# Fitting an antibody to a phage coil-containing protein

How do you grip a surface where greasy side chains lie among acids, bases and exposed backbone? Covering the greasy parts sheds water favorably, but every polar group covered with them needs a new partner. That is the problem posed by our target, a coil-containing protein from an unclassified Caudoviricetes phage, possibly just one domain of it. Every structure and binding effect here is inferred by computation, and none is observed.

The target sequence: MFDFEDNKELVVCSKPPVNGNICEKFIAIDTNLTKLVMMWSDELNGFVVEATDVVYTYEQLERDFDKFVWVKNNEH

The starting antibody Fv: VH: EVQLVESGGGLVQPGGSLRLSCAASGFTFSSGAMHWVRQAPGKGLEWVASIRLSTGKTYYADSVKGRFTISADTSKNTAYLQMNSLRAEDTAVYYCARGYGDSEDWDAMDYWGQGTLVTVSS VL: DIQMTQSPSSLSASVGDRVTITCRASQSIIEFLAWYQQKPGKAPKLLIYSASTLQSGVPSRFSGSRSGTDFTLTISSLQPEDFATYYCQQYLVAPFTFGEGTKVEIK

Modelled complex:
């Protein structure tokens, strides 16, 4: 589902995306290869797992996941 | 120029301990990762441990978990591998390596030290 | 854990030959695969990262490609200094596992 083969430039980082709209969606990956698609929600004041109501704080993402991957935003 | 120099290898009996050091120069210990990778005589590369410099988060291969501890001292630009309860199968050349780190952290190991030999034998 | 299956384990080739080495990940690692070269008695050297990006100072005869979980290192025209052992490594998540290696020998 999240196959980045379409020549889009990817960002991989050991830290969650910071506020400032680096991306609309990102993948959080833990060492068990659990991959969750998330996005920031102003309404819930946190990172929401796509298609769920599960919310993570920045600190919880740093604790529970090892890598974060998203498509680089070249417009800004 | 980036340089990594390992030290602290030697001959040790089973059950013994050694502390390896990896002295870095040519870059600042501020981001990215440091890794230890070992190679037993005539064998391939085996990842051992990693530390992310910005967070201090550590990772270990199952074969060394609980016995080895990776650490870093950013004021000395030095990474360490404390190896306790050593076994014959820990005999290897131990390399330290740098993982490039910026806002786009990679654990690809772009610079390696020369290696230090650890021999665990009665 | 992500297993990296590298093939062949060894090959013999002549100077000027096109050489292809493959690596398969047991699970998706996206593009986060590196290739290393190691000569006897020396530390490994990074050749390629992100599956296809050449590290600075690496000759252009080296190239990498990805198709799904299958990764390929190609040497377009083998040179005498290319006789070495090559390793792939996934670096998406720990444990950062290596392939078993491919020894490239002179024929």
């Amino acid at each position: 589902m999240f196959d980045f083969e379409d020549n889009k430039e990817l960002v991989v980082c050991s830290k969650p995306p910071v506020n400032g709209n680096i991306c609309e969606k990102f993948i959080a990956i833990d060492t068990n290869l659990t991959k969750l698609v998330m996005m920031w929600s102003d309404e819930l004041n946190g990172f929401v797992v796509e298609a769920t109501d599960v919310v993570y704080t920045y600190e919880q993402l740093e604790r529970d996941f090892d890598k974060f991957v998203w498509v680089k935003n070249n417009e800004h | 120029e980036v340089q990594l120099v390992e030290s602290g290898g030697g001959l040790v009996q089973p059950g013994g301990s050694l502390r390896l050091s990896c002295a870095a120069s040519g870059f600042t210990f501020s981001s990215g990762a440091m890794h230890w990778v070992r190679q037993a005589p005539g064998k391939g590369l085996e990842w051992v441990a990693s530390i992310r410099l910005s967070t201090g988060k550590t990772y270990y291969a199952d074969s060394v978990k609980g016995r080895f501890t990776i650490s870093a001292d950013t004021s000395k630009n030095t990474a360490y591998l404390q190896m306790n309860s050593l076994r014959a199968e820990d005999t290897a050349v131990y390399y330290c390596a740098r993982g490039y780190g910026d806002s786009e952290d990679w654990d690809a190991m772009d610079y390696w030290g020369q290696g230090t030999l650890v021999t665990v034998s009665s | 854990d992500i297993q990296m299956t590298q093939s062949p384990s060894s090959l013999s080739a002549s100077v000027g030959d096109r050489v292809t080495i493959t690596c398969r990940a047991s699970q998706s690692i996206i593009e986060f695969l590196a290739w290393y070269q190691q000569k006897p008695g020396k530390a490994p050297k990074l050749l390629i990262y992100s599956a296809s990006t050449l590290q600075s100072g690496v000759p252009s005869r080296f190239s990498g490609s990805r198709s799904g979980t299958d990764f390929t290192l190609t040497i377009s025209s083998l040179q005498p200094e290319d006789f070495a052992t090559y390793y792939c490594q996934q670096y998406l998540v720990a444990p950062f596992t290596f392939g078993e290696g491919t020894k490239v020998e002179i024929k």

H: and L: mark the antibody's heavy and light chains, and residues without a prefix belong to the target. Numbering runs sequentially along each chain. Each design makes one change to the incumbent, the best design so far.

## H:S31K

We begin in CDR-H1, replacing a small serine with a long, positive lysine. The starting antibody has no reliable pose on the target, so we cannot say what H:Ser31 touches. The design comes out behind in the prediction. Its pose is just as uncertain, leaving no contacts to explain why.

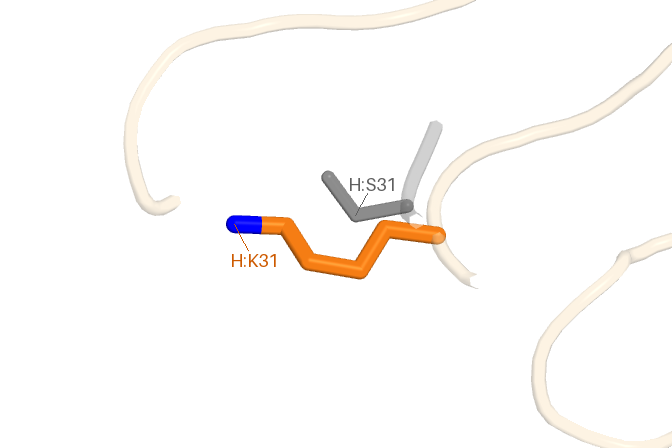
H:S31K, with no target residue near enough to draw; in the close-ups, the old side chain is gray, the new one orange and target residues blue. Only one of the repeated predictions is pictured each time, with dashes for its possible hydrogen bonds; the discussion ignores those that don't recur across predictions.

## H:R52Q

In CDR-H2, H:Arg52, also without known partners, becomes a neutral glutamine. The prediction puts this design behind the start. Placement remains unresolved, so we cannot tell whether charge or reach matters.

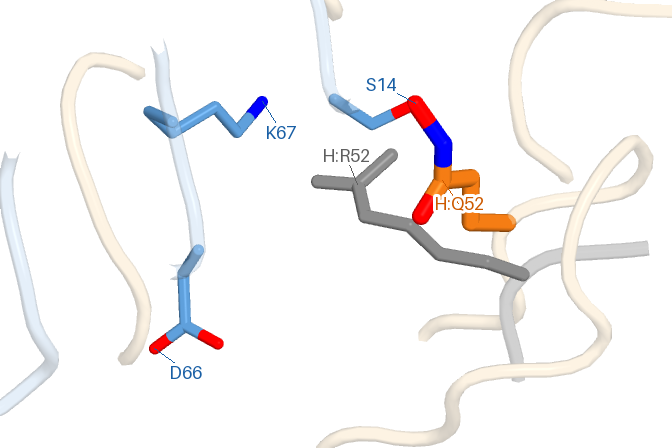
H:R52Q with target Ser14, Asp66 and Lys67.

## H:D105F

Now an acid in CDR-H3 gives way to an aromatic ring, again with no trustworthy contacts to start from. This design comes out behind in the prediction. The phenylalanine brings no settled pose, and the cause stays open.

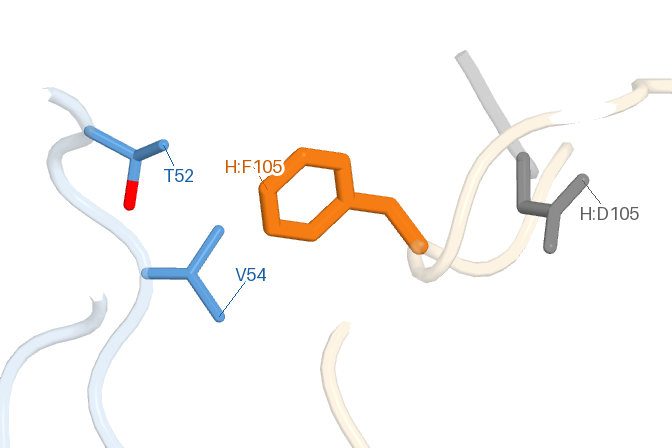
H:D105F with target Thr52 and Val54, the old binder overlaid on the new pose.

## H:Y59H

Back in CDR-H2, H:Tyr59, whose partners are unknown, becomes a smaller, more polar histidine. Predicted binding falls behind. With neither complex dependably placed, we have no structural explanation, and the start remains the incumbent.

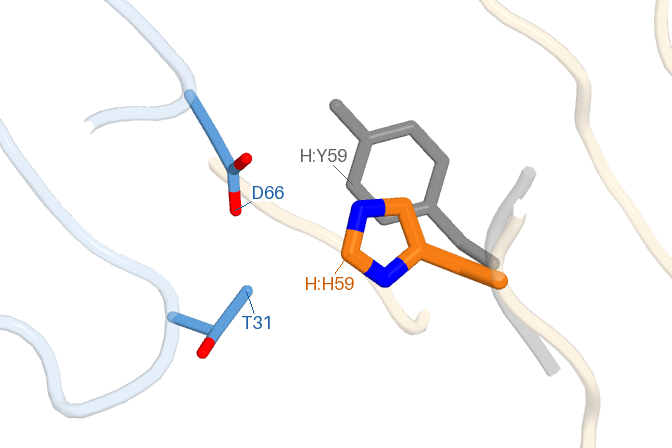
H:Y59H with target Thr31 and Asp66.

## H:A108I

H:Ala108 in CDR-H3, likewise without assignable contacts, grows into a branched isoleucine. This design comes out far ahead in the prediction and becomes the incumbent.

We now have a pose to read, yet H:Ile108 itself makes no consistent contact with the target. Its effect is presumably indirect: it may brace the loop or fill space between the antibody's domains.

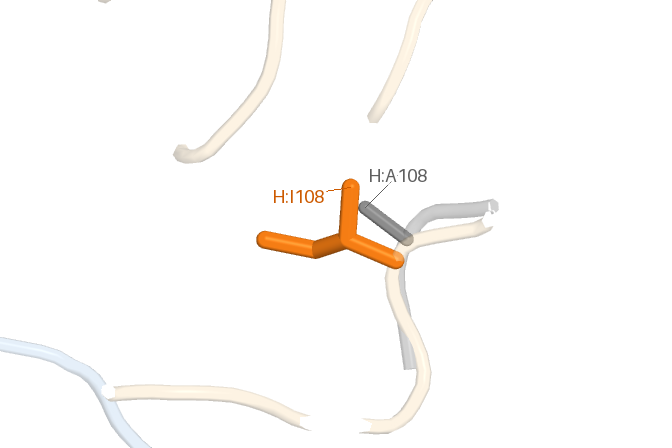
H:A108I, the old binder overlaid on the new pose, with no target residue near enough to draw.

## L:L92W

In this pose, L:Leu92 of CDR-L3 rests against target Ile29, Leu33 and Lys67. We substitute tryptophan, and the design comes out far behind in the prediction. The antibody no longer settles into a reliable pose. The rigid double ring may simply be too large for the space leucine occupies.

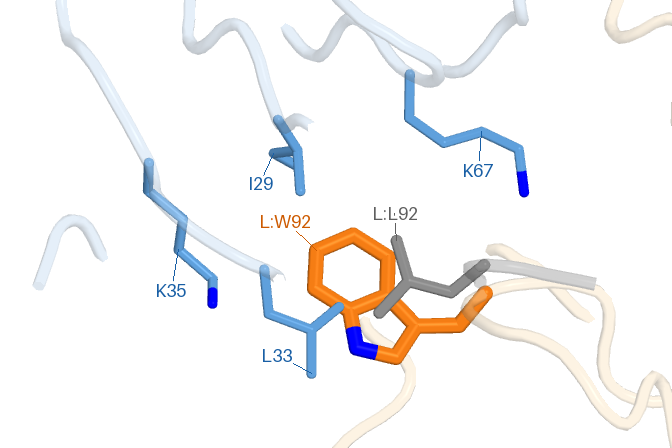
L:L92W with target Ile29, Leu33, Lys35 and Lys67.

## L:L92T

Take the same leucine, against the same residues, and put in a smaller threonine. In the prediction, this lands behind the incumbent. The backbone of L:Thr92 hydrogen-bonds to Lys67, but the side-chain packing is gone. That bond apparently cannot repay the lost hydrophobic contact.

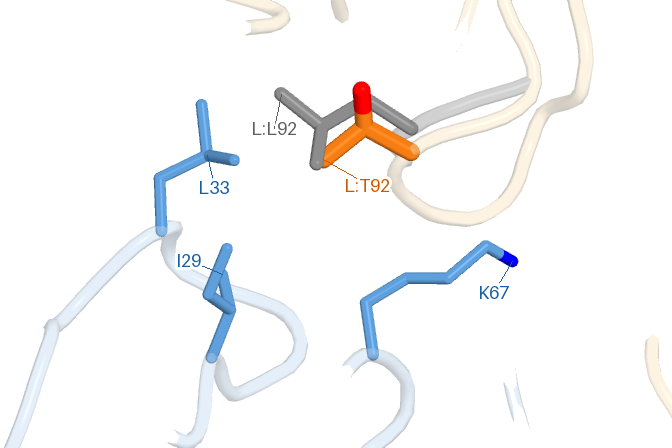
L:L92T with target Ile29, Leu33 and Lys67.

## L:F32Y

L:Phe32 in CDR-L1 lies against Val12, Cys13, Lys67 and Val69. Tyrosine adds just a hydroxyl. The design comes out behind in the prediction.

Notice that the ring keeps its neighbors and even gains hydrogen bonds to the backbone of Cys13 and Phe68. Perhaps stripping water from the hydroxyl costs more than those bonds return, or the extra bulk strains the fit.

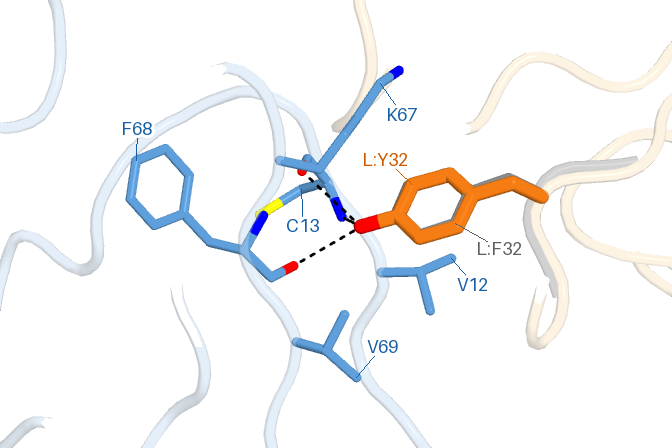
L:F32Y with target Val12, Cys13, Lys67, Phe68 and Val69.

## L:I30V

Nearby, L:Ile30 leans on Val69, and changing it to valine removes one carbon. The prediction places this design behind. Valine only grazes Leu10, Val12 and Val69, suggesting that isoleucine's extra reach makes the contact snug.

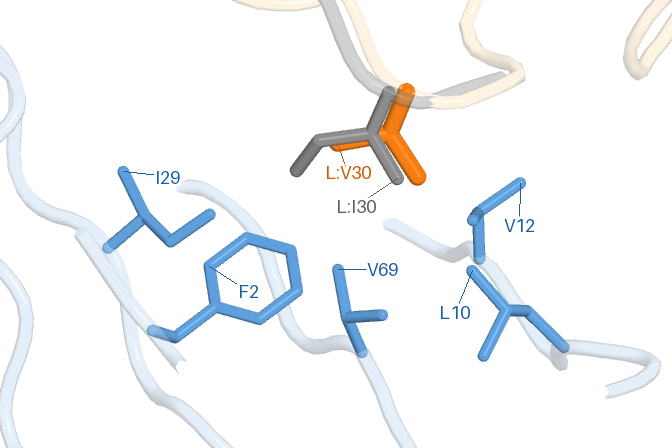
L:I30V with target Phe2, Leu10, Val12, Ile29 and Val69.

## H:D105W

We return to H:Asp105, now seen against Cys13, Ser14 and Lys67, and try tryptophan. It comes out behind in the prediction.

The indole lies on Val12 and Cys13, out of contact with Lys67. Its neighbors rearrange: H:Trp106 gains contact with Ser14, and H:Arg52 switches its hydrogen bond from the backbone of Asp66 to that of Glu62. Losing an acid beside the lysine is a plausible cost, consistent with the earlier phenylalanine.

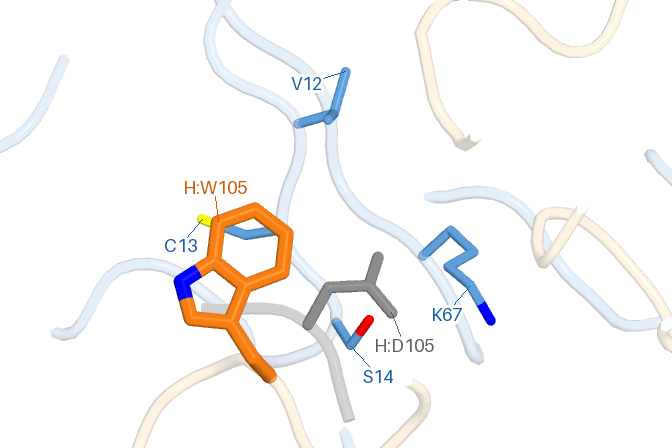
H:D105W with target Val12, Cys13, Ser14 and Lys67.

## L:V93G

L:Val93 in CDR-L3 sits against Thr31 and Leu33. Glycine removes its side chain altogether, and the design comes out about level in the prediction, so the incumbent stays. Glycine merely brushes Leu33, and H:Lys57 loses its hydrogen bond to the Glu62 backbone. These contacts seem to contribute little on balance.

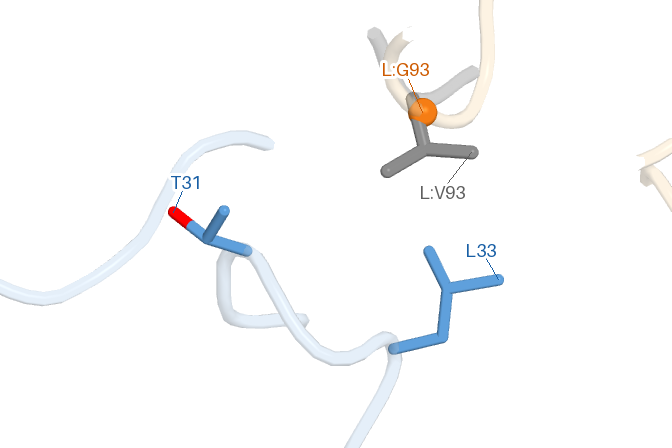
L:V93G with target Thr31 and Leu33.

## L:L92N

Here L:Leu92, lying on Ile29, Leu33 and Lys67, becomes asparagine, similar in shape but polar. The prediction leaves this design far behind.

The amide only skims those residues, and over in the heavy chain H:Lys57 loses its hydrogen bonds to the backbone of Glu62 and Phe65. Together, the substitutions here suggest a need for both moderate size and hydrophobic character.

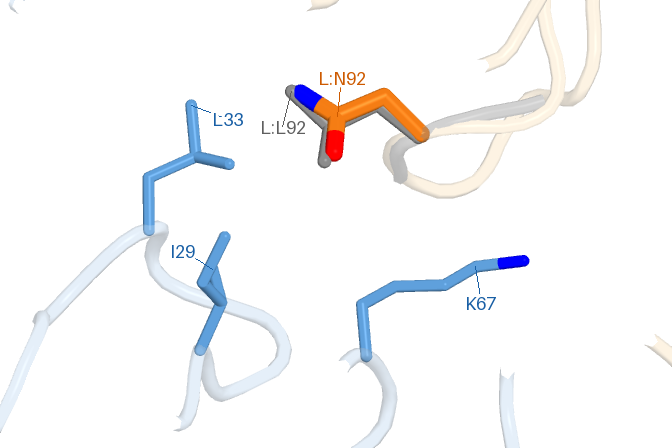
L:L92N with target Ile29, Leu33 and Lys67.

## L:F32I

Back at L:Phe32, whose ring meets Val12, Cys13, Lys67 and Val69, we try isoleucine. The design comes out ahead in the prediction and takes over as incumbent, carrying H:A108I with it.

L:Ile32 touches only Val12, so look at the heavy chain. H:Arg52 now rests on Ser14 and hydrogen-bonds to its backbone, and no longer crowds the like charge of Lys67. H:Tyr59 gains contact with Thr31, while H:Asp105 leaves Cys13 and Ser14. A smaller nonpolar side chain may let the whole antibody seat itself better, which tyrosine would not allow.

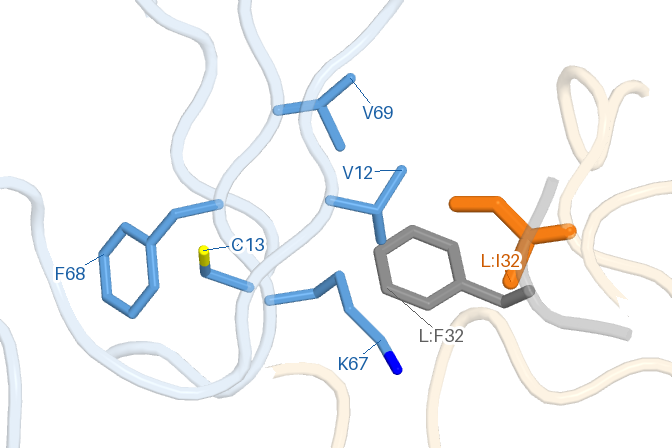
L:F32I with target Val12, Cys13, Lys67, Phe68 and Val69.

## L:A94Q

L:Ala94 in CDR-L3 makes only glancing contact with Thr31. We lengthen it to glutamine, and the design falls behind the new incumbent in the prediction.

Glutamine just brushes Thr31 and Asp66. L:Ile32 and L:Leu92 gain some packing, but H:Asp105 and L:Gln27 lose some, and H:Arg52 slips off Ser14 and sits close to Lys67 again. The longer side chain may disturb the seating without finding a partner.

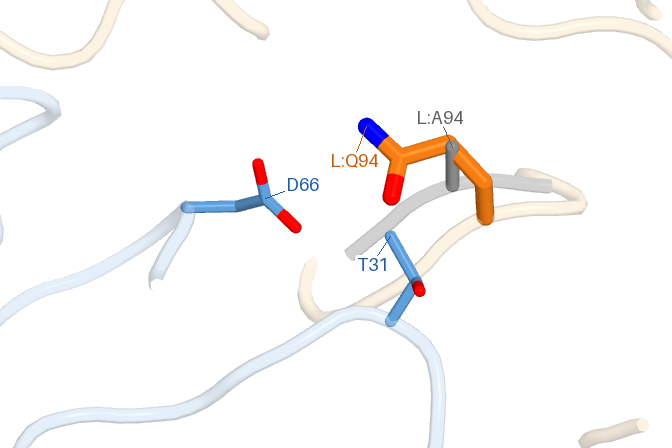
L:A94Q with target Thr31 and Asp66.

## H:D107T

H:Asp107 in CDR-H3 forms a salt bridge with Lys67. With neutral threonine in its place, the design comes out far behind in the prediction.

Threonine still hydrogen-bonds to the lysine but cannot balance its charge. H:Arg52 also lets go of the Ser14 and Asp66 backbones and turns to Glu62, while H:Glu104 and H:Trp106 pick up contacts. The salt bridge probably anchors the surrounding arrangement.

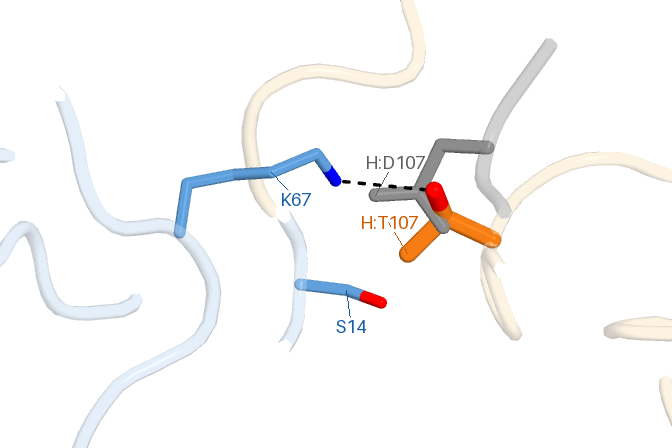
H:D107T with target Ser14 and Lys67.

## L:E31D

L:Glu31 in CDR-L1 has only a faint contact with Leu10. Aspartate keeps the charge on a shorter side chain. The prediction has the two about even, and we keep glutamate. The contact stays faint, so length probably matters little here.

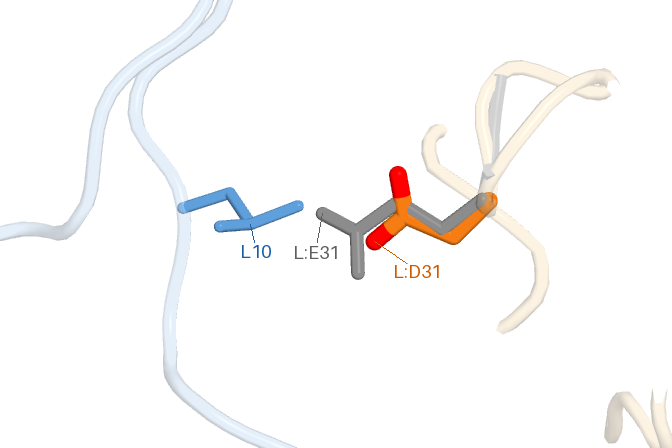
L:E31D with target Leu10.

## L:V93F

In the current incumbent, L:Val93 meets Asp30, Thr31 and Leu33. This time we enlarge it to phenylalanine. The design comes out far behind in the prediction.

The ring still reaches Thr31 and Leu33, but L:Ile2 and L:Gln27 lose their hold on Leu33, and H:Arg52 shifts from Ser14 toward Lys67. Since glycine was tolerated in the previous incumbent, the likely trouble is bulk that pushes neighbors out of place.

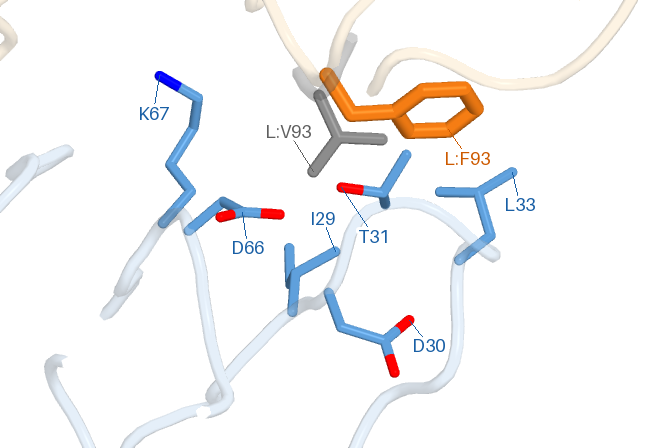
L:V93F with target Ile29, Asp30, Thr31, Leu33, Asp66 and Lys67.

## L:I30T

L:Ile30 now rests on Phe4 as well as Val69, and we replace it with threonine. In the prediction, the design comes out behind. Threonine keeps no lasting contact with the target, and L:Val93 loses touch with Asp30. As with valine, a shorter side chain seems to miss this hydrophobic patch, and a hydroxyl hardly suits it.

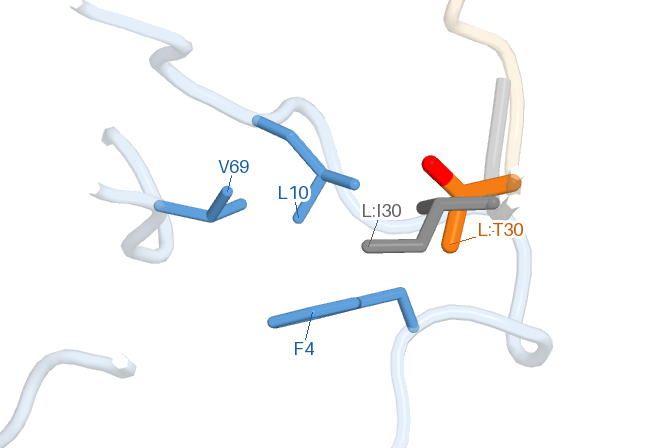
L:I30T with target Phe4, Leu10 and Val69.

## The resulting antibody

The best design overall carries H:A108I and L:F32I. It comes out far ahead of the start in the prediction, with a confidently modelled interface.

Its sequence: VH: EVQLVESGGGLVQPGGSLRLSCAASGFTFSSGAMHWVRQAPGKGLEWVASIRLSTGKTYYADSVKGRFTISADTSKNTAYLQMNSLRAEDTAVYYCARGYGDSEDWDIMDYWGQGTLVTVSS VL: DIQMTQSPSSLSASVGDRVTITCRASQSIIEILAWYQQKPGKAPKLLIYSASTLQSGVPSRFSGSRSGTDFTLTISSLQPEDFATYYCQQYLVAPFTFGEGTKVEIK

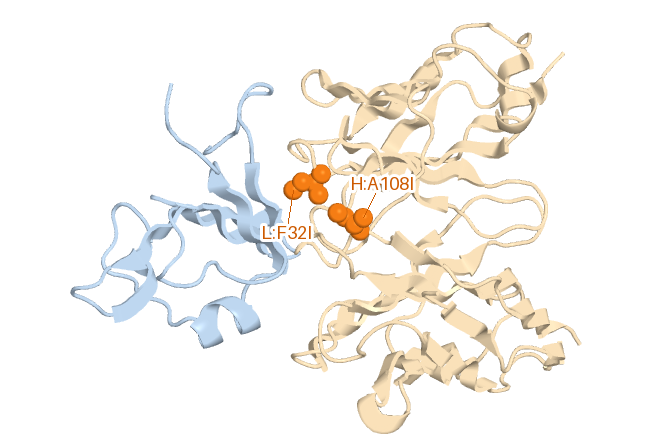
The final complex, target pale blue and binder pale orange, with side chains that differ from the start as orange spheres.

## What this target wants

The predictions favor negative charge around target Lys67. H:Asp107 and H:Asp105 both form salt bridges to it in the final model, and the backbone of L:Tyr91 adds a hydrogen bond. Keep both acids, and avoid poses that crowd H:Arg52 against that lysine.

Around this center, the modelled interface relies on polar contacts. H:Arg52 binds the backbone of Ser14 and Asp66, while H:Lys57 binds that of Glu62, Arg63 and Phe65 and pairs with the charge of Asp66. H:Tyr59 also hydrogen-bonds to Asp66, H:Glu104 and H:Trp106 hold Ser14 through their backbones, and L:Arg66 pairs with Asp6. Most of these roles are read from the model rather than tested by changes to a settled pose.

On the hydrophobic patches, the predictions favor medium-sized aliphatic side chains: L:Ile30 on Phe4 and Val69, and L:Ile32 on Val12. L:Leu92 outperforms its larger and more polar replacements, though its packing is no longer prominent in the final model. H:Ile108 is favored too, apparently as internal support.

Finally, the predictions favor keeping L:Val93 and L:Ala94 small, and disfavor aromatic rings at light-chain positions 32, 92 and 93. Here, extra bulk or an extra hydrogen bond seems less valuable than letting the neighboring loops sit comfortably.